# Designing a minibinder for Kytococcus phosphohistidine phosphatase

The target is phosphohistidine phosphatase from Kytococcus.

Target sequence: MTGTPAPRELAVLRHGQAHPAAPGGDDAARELTDHGRAEARRAGRQLAARWGAVDHVLHSSAVRTTQTWQEMAGELPAVAAEAVWPTPQVYEAGLVELLAALGDLPDEARQVVLVGHAPGVPTLVGHLTGVWPEGWATGEVGVLALPDDLAWADLHEGCAARLG

Starting binder sequence: DRRIYRYFRIFLRDFEGMIDQILRVEARYDYDKGDALKFLSSNLPIILEIDEAIENGELFDISEEEKRRFYKNKKRYLELYDYIRE

This is the structural model for those sequences.
Amino acid sequence: MTGTPAPRELAVLRHGQAHPAAPGGDDAARELTDHGRAEARRAGRQLAARWGAVDHVLHSSAVRTTQTWQEMAGELPAVAAEAVWPTPQVYEAGLVELLAALGDLPDEARQVVLVGHAPGVPTLVGHLTGVWPEGWATGEVGVLALPDDLAWADLHEGCAARLG
Amino acid sequence: DRRIYRYFRIFLRDFEGMIDQILRVEARYDYDKGDALKFLSSNLPIILEIDEAIENGELFDISEEEKRRFYKNKKRYLELYDYIRE
Repeated sequence: MTGTPAPRELAVLRHGQAHPAAPGGDDAARELTDHGRAEARRAGRQLAARWGAVDHVLHSSAVRTTQTWQEMAGELPAVAAEAVWPTPQVYEAGLVELLAALGDLPDEARQVVLVGHAPGVPTLVGHLTGVWPEGWATGEVGVLALPDDLAWADLHEGCAARLG
Repeated sequence: DRRIYRYFRIFLRDFEGMIDQILRVEARYDYDKGDALKFLSSNLPIILEIDEAIENGELFDISEEEKRRFYKNKKRYLELYDYIRE
């Protein structure tokens, strides 16, 4: 049981379903619907079934991604506050910014959650795995297996395999 | 440096997949439709940085075919960007 270190895995999510912006409102302030919160809790339970710990969390600075993590967190083992990184560069992020954000993770991190947006999340999956998704639903989780010895800064095309 | 070469390869090899994911978000009738435009906008600075590096002769060891593909992809990317933001 304990003689083997936890596998290196990256869980990528698209935030749960969110309300539209209020008239004249800020996109970043859009909040999850009740359905979106339920999607986030289900995502947390999916990860809890696989993982005994979460080492780091990156989420965009949008309210909807923050709320997605908050709902997930209630279903998961506690994560140290300093390991939860609200990451503005993930909001509105292209592939470049997503890779840069992941590259800042400490190399000892093994099980990491990234909560972001489409099309960024499925693009990251396509890049890292070589297998392009046929879409990505709100609240959908992809778990990517990474080589045990690969530094986060060295993530590259085809380095990962999707586990589910 | 090495970072610019990585992104050059991404823009060549991942282009069709990226465009497909953008179009899937744009085609949806939901509240996240604007995220396609934001994703397009976020990649523009690195695309322009690559273009400048090519023009200044700062990208060594790339073929003429790779340069041609980059500029074809850049044109398609900007056309999509203009189309989506109308």

All structures and binding outcomes here are predictions from modeled complexes, not measurements.

## Helix 1 and the target surface around W132

Problem: Might the F11->Y/D14->S/V25->M/I62->V mutant be expected to bind more poorly than the starting design?

Solution: No; it is predicted to bind better and becomes the baseline. On binder helix 1, S14 keeps the hydrogen bond to target H127 while removing a negative charge near target E157, which may relieve repulsion. Binder Y11 gains contact with target V96. Binder M25 only grazes the surface where valine rested on target A118 and P119, and loop position 62 stays off the interface. No single mutation can be credited.

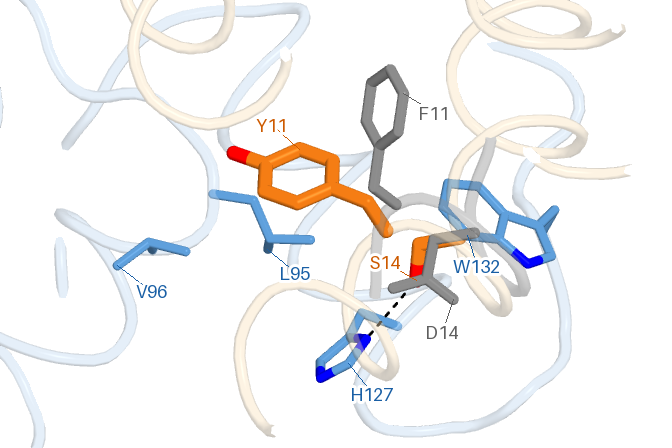
D14->S and F11->Y, with old side chains in gray, new ones in orange, and target L95, V96, H127 and W132 in blue. Here and below, any dashes link polar atoms that lie close in one sampled model; only those that persist from model to model count as bonds in the text.

Problem: Does R13->A/Q21->M/K38->R make this a weaker binder?

Solution: No, a stronger one by prediction, and all three mutations join the baseline. Binder M21 trades glutamine's hydrogen bond to target T123 for packing across target P122, T123, W132 and P133, a largely nonpolar patch that plausibly suits methionine. On helix 2, R38 keeps the salt bridge to target D27 and adds a hydrogen bond to the target's Y91 backbone. Binder A13 still touches target E157 but gives up the salt bridge.

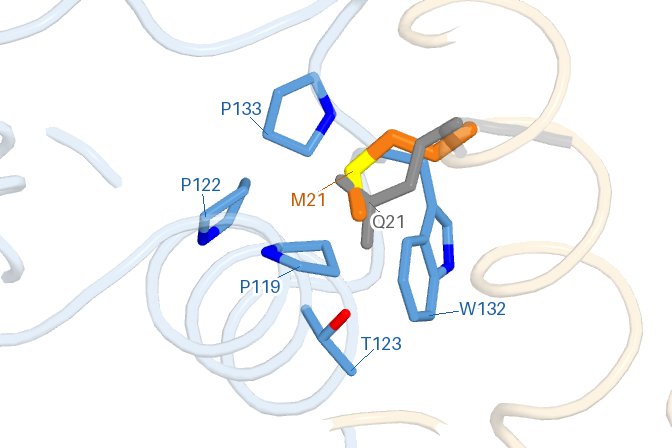
Q21->M beside target P119, P122, T123, W132 and P133.

## The target's P119 and the stretch from Y91 to V96

Problem: Is I22->V/K67->I/Y83->K something I'd regret ordering, binding-wise?

Solution: Not really; predicted binding is about the same, and the baseline stays. Binder V22 rests against target P119 as isoleucine does, so a slightly smaller branched side chain seems sufficient. Positions 67 and 83, on binder helix 3, make no lasting target contact before or after.

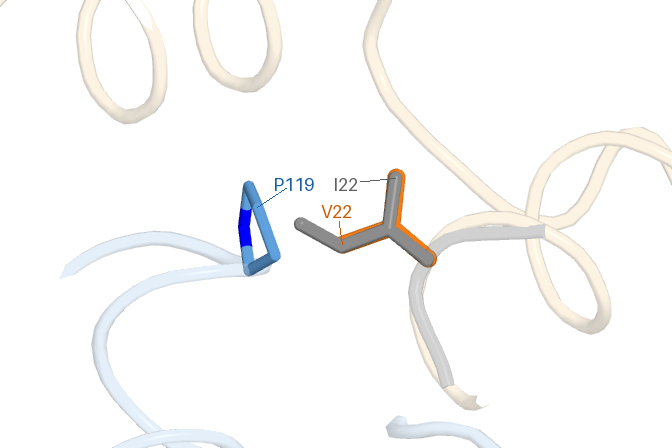
I22->V beside target P119.

Problem: What does Y11->F/F39->I/S42->A do to binding?

Solution: It greatly weakens predicted binding and is set aside. On helix 2, F39 lies across target G94, P119, G120 and T123; isoleucine loses the last two and meets target E92 and A93 instead. Binder A42 lacks the hydroxyl that bonded to the target's E92 backbone, and binder F11 keeps target V96 but loses L95. Reduced aromatic coverage and the missing hydrogen bond may both contribute.

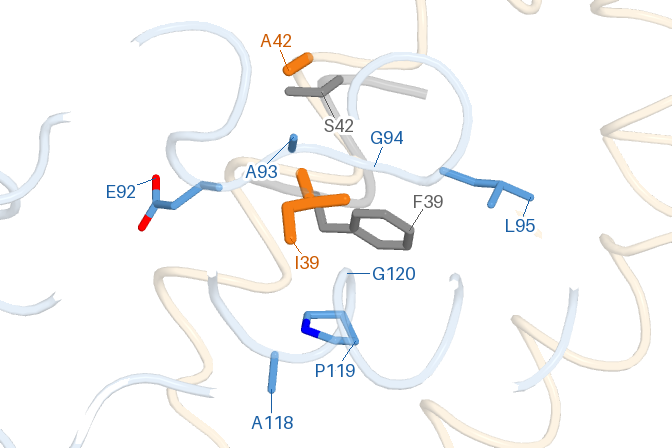
F39->I and S42->A beside target E92, A93, G94, P119 and G120.

Problem: In terms of binding, is I10->R/M21->V/A36->I/R38->I an improvement or a regression over the baseline?

Solution: A predicted regression, so the baseline holds. On helix 1, R10 loses isoleucine's contacts with target L95 and V96, and V21 no longer reaches target T123 or P133. On helix 2, I38 cannot form a salt bridge with target D27, and I36 only brushes target P119, where alanine sat closely. The cost probably mixes lost packing with lost polar bonds.

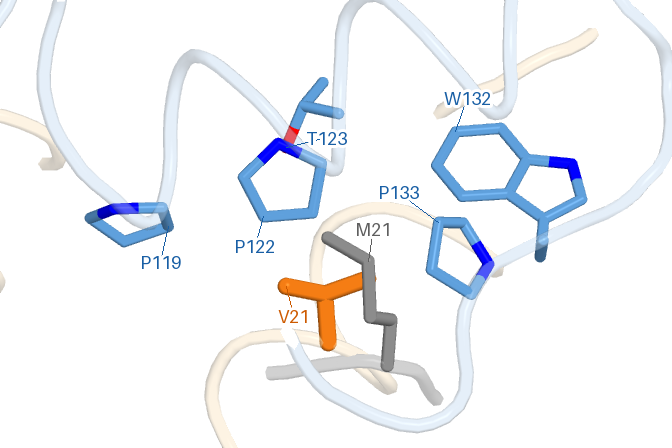
M21->V beside target P119, P122, T123, W132 and P133.

## The middle of helix 1 and the target's P122, T123 and W132

Problem: Might the G17->P/E26->H/Y81->L mutant be expected to bind more poorly?

Solution: No; similar binding is expected, and the baseline is unchanged. Binder P17 rests on target W132, which glycine only skims. Proline usually strains a helix, so any packing benefit might be offset. Binder positions 26 and 81 remain without stable target contacts.

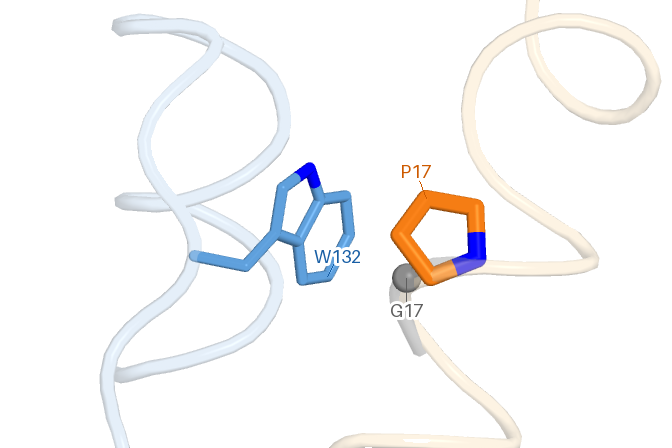
G17->P beside target W132.

Problem: Does I10->T/M21->E/R38->I/F39->T make this a weaker binder?

Solution: Yes, far weaker in the prediction, and it is not kept. Binder T10 loses target L99 and H127, while binder E21 retains only target P122. Binder I38 forfeits the salt bridge to target D27, and binder T39 hydrogen-bonds to target E92 but sheds most of phenylalanine's packing. The binder also shifts position, perhaps because polar side chains replace several nonpolar anchors at once.

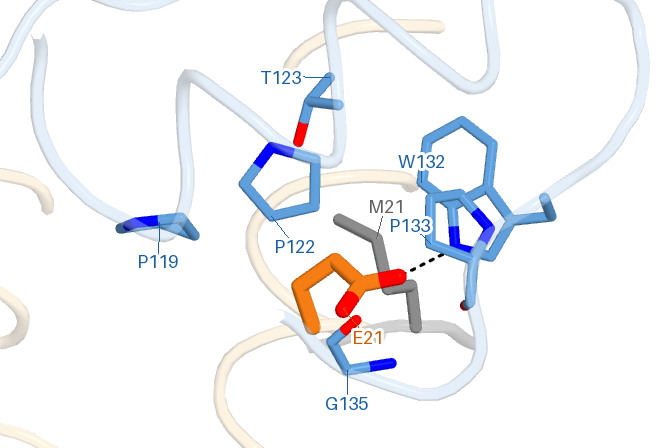
M21->E beside target P122, T123, W132 and P133.

Problem: Would I regret ordering A13->F/M18->Y/M21->W?

Solution: Probably; predicted binding gets much worse, so the baseline stands. Binder F13 adds contacts with target H127 and G130, and binder Y18 keeps methionine's partners, target T123 and W132. Binder W21 spreads toward target A118 and W136 but leaves T123 and W132, while binder R24 loses its salt bridge to target E134. Three added aromatic side chains may crowd this face of the helix despite touching more of the target.

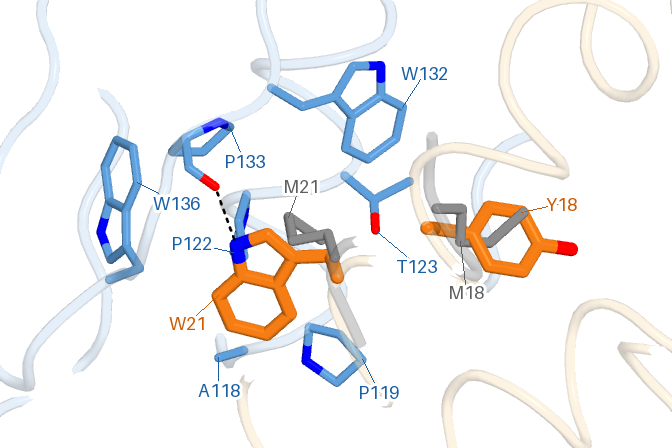
M21->W and M18->Y beside target P119, P122, T123, W132 and W136.

Problem: What does Y7->I/G17->W/D32->W do to binding?

Solution: It sharply weakens modeled binding and is dropped. In the binder's loop, D32 forms a salt bridge with target R30, whereas tryptophan finds no lasting partner. Binder I7 still meets target V96. Binder W17 settles on target W132, and binder M18 loses its contact there. The missing salt bridge and competition for that surface are both plausible causes.

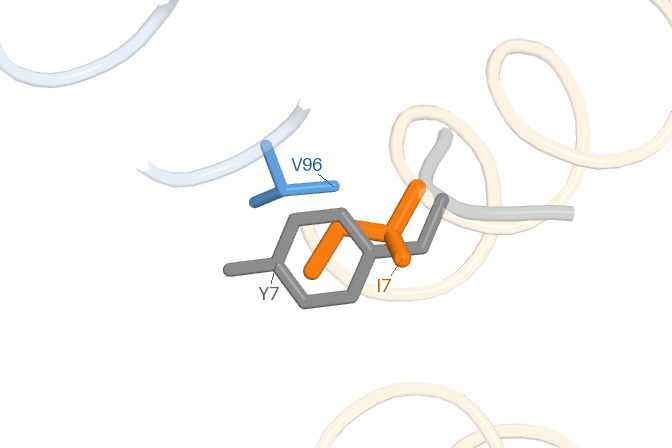
Y7->I beside target V96.

Problem: For binding, is I10->W/M21->Q/M25->H/F39->K an improvement or a regression?

Solution: A large predicted regression, and the baseline remains. This mutant cannot be placed reliably on the target, so its contacts are unknown. In the baseline, binder I10, M21 and F39 cover largely nonpolar patches around target L95, W132 and P119, respectively, and binder M25 touches target G135. Adding bulk, polarity and charge across these sites may spoil the fit.

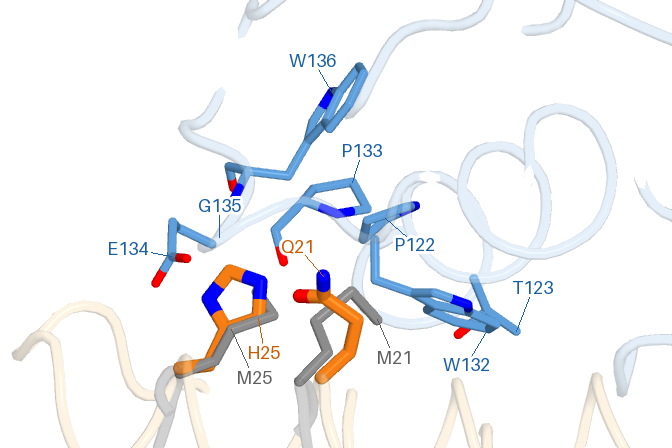
M21->Q and M25->H, laid onto the baseline's pose, beside target P122, T123, W132, P133 and G135.

## Helix 2, the adjoining loop and their target partners

Problem: Might M21->K/D35->N/R38->G be expected to bind the target more poorly?

Solution: Yes, much poorer binding is expected, and it is not adopted. With no dependable placement for the mutant, only the old contacts offer clues. Binder D35 pairs with target R64 and hydrogen-bonds to target H15 and H117, while binder R38 pairs with target D27. Removing both charges and putting lysine at methionine's nonpolar site could loosen both helices.

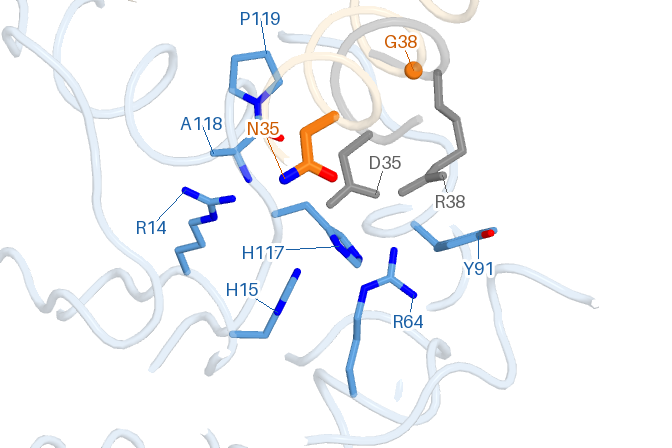
D35->N and R38->G, laid onto the baseline's pose, beside target H15, R64, Y91 and H117.

Problem: Does Y11->L/S14->G/R24->Y/N43->D make the binder weaker?

Solution: Yes, it is predicted to be much weaker, so the baseline carries on. Binder L11 loses target L95, binder G14 loses the hydrogen bond to target H127, and binder Y24 gives up polar bonds to target E134 and the P133 backbone. On helix 2, D43 keeps asparagine's bond to the target's L95 backbone but brings a charge against target V96. These changes, along with glycine's tendency to loosen helices, may add up.

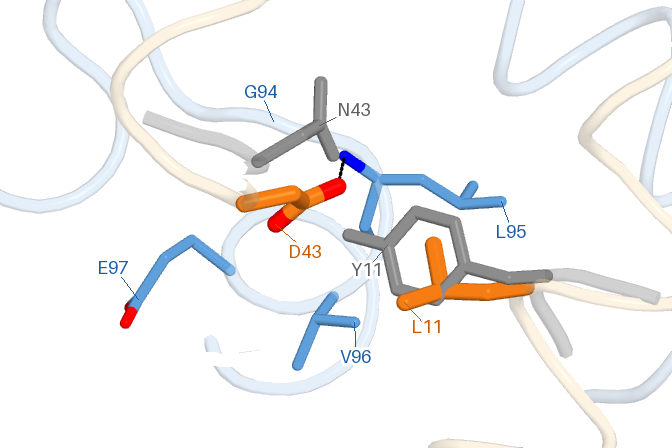
N43->D and Y11->L beside target G94, L95, V96 and E97.

Problem: Is G17->S/D35->K/R38->G an order I'd regret, binding-wise?

Solution: Probably; computed binding is far worse, and the mutant is discarded. Binder K35 loses aspartate's bonds to target H15, H117 and R64 and puts a positive charge near target R14 and R30. Binder G38 has no side chain to pair with target D27. The charge mismatch likely outweighs anything binder S17 gains by lying closer against target W132.

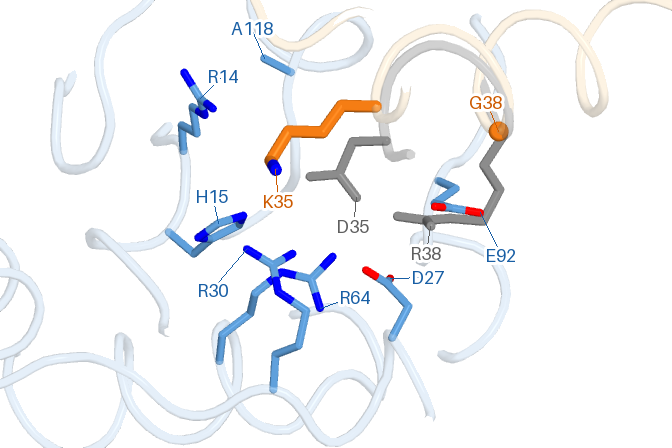
D35->K and R38->G beside target R14, H15, D27, R30, R64 and E92.

Problem: What does G17->I/D32->N/F39->Y do to binding?

Solution: It weakens predicted binding severely, leaving the baseline in place. Binder N32 loses the salt bridge to target R30. Binder Y39 keeps target G94 and P119 but loses G120 and T123, suggesting that the added hydroxyl fits poorly. Binder I17 leans on target W132, while binder I10 slips off target L99 and H127. The blame cannot be assigned to one mutation.

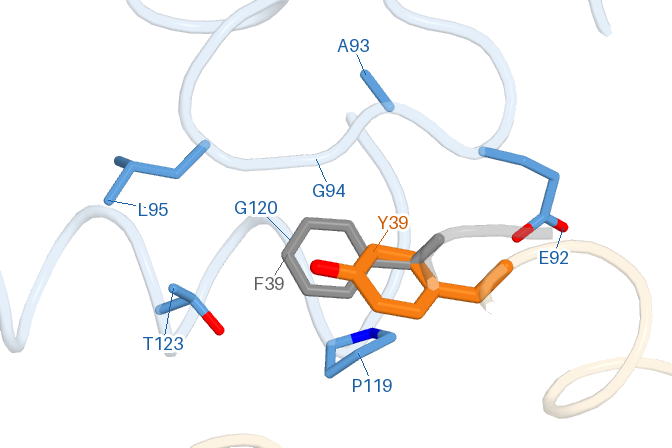
F39->Y beside target A93, G94, P119, G120 and T123.

## Contacts along both helices

Problem: In binding terms, is M18->I/I46->V/Y81->F an improvement or a regression?

Solution: Neither; it is predicted to perform on par, and the baseline is retained. On helix 1, I18 preserves packing against target T123 and W132, and on helix 2, V46 still reaches target V96. Binder position 81 stays clear of the target. Both contact sites appear to tolerate modest nonpolar swaps.

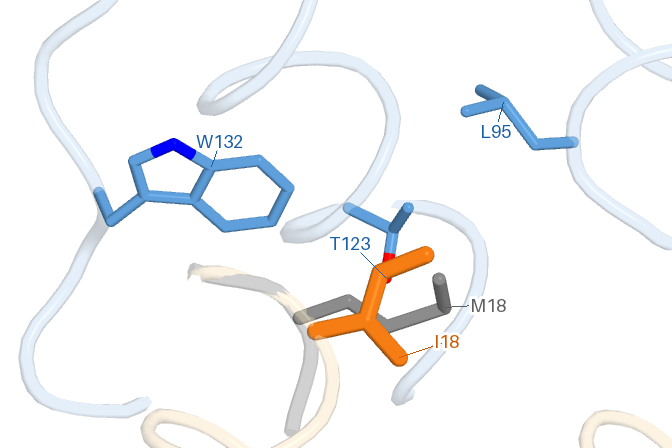
M18->I beside target L95, T123 and W132.

Problem: Might the R24->I/R38->Y/N43->L mutant be expected to bind more poorly?

Solution: Yes, poorer binding is expected, and it is not carried forward. Binder I24 and Y38 still touch target E134 and D27, respectively, but without the salt bridges. Binder L43 cannot make asparagine's hydrogen bond to the target's L95 backbone. Packing alone seems a poor substitute at these polar sites.

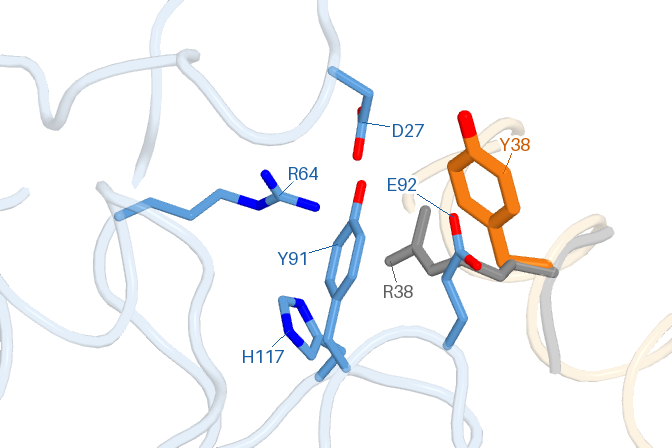
R38->Y beside target D27, R64, Y91 and E92.

## The whole interface

The best design carries F11->Y/R13->A/D14->S/Q21->M/V25->M/K38->R/I62->V, from the first two mutants. It is predicted to bind far better than the start, and its interface is modeled with confidence.

Final binder sequence: DRRIYRYFRIYLASFEGMIDMILRMEARYDYDKGDALRFLSSNLPIILEIDEAIENGELFDVSEEEKRRFYKNKKRYLELYDYIRE

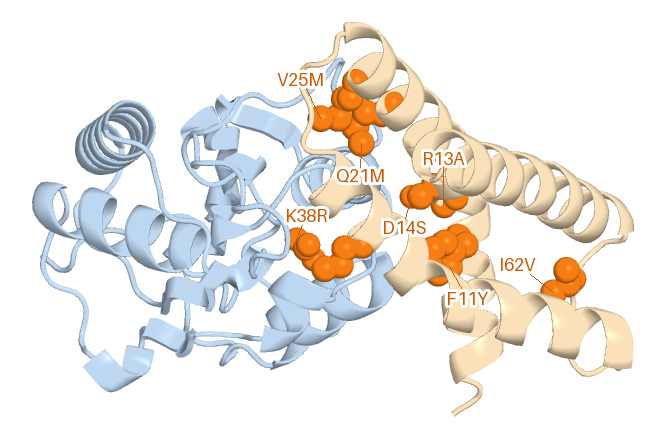
The final complex, with the target in pale blue, the binder in pale orange and side chains that differ from the start as orange spheres.

Because mutations always come in groups here, preferences at individual positions are inferences. The predictions favor a nonpolar center: binder I10 and Y11 on target L95 and V96, a flexible binder M21 against target P122 and W132, and binder F39 across target P119, G120 and T123. Binder positions 18, 22 and 46 accept conservative nonpolar replacements.

Around that center, they favor matched charges, with binder R24, D32, D35 and R38 facing target E134, R30, R64 and D27, respectively. Small, neutral hydrogen-bonding side chains suit binder position 14, beside target H127, and binder positions 42 and 43, along the target backbone from E92 to L95.

The predictions argue against putting charge in the nonpolar center, crowding helix 1 with several large aromatics, replacing binder F39, or stripping away the surrounding salt bridges.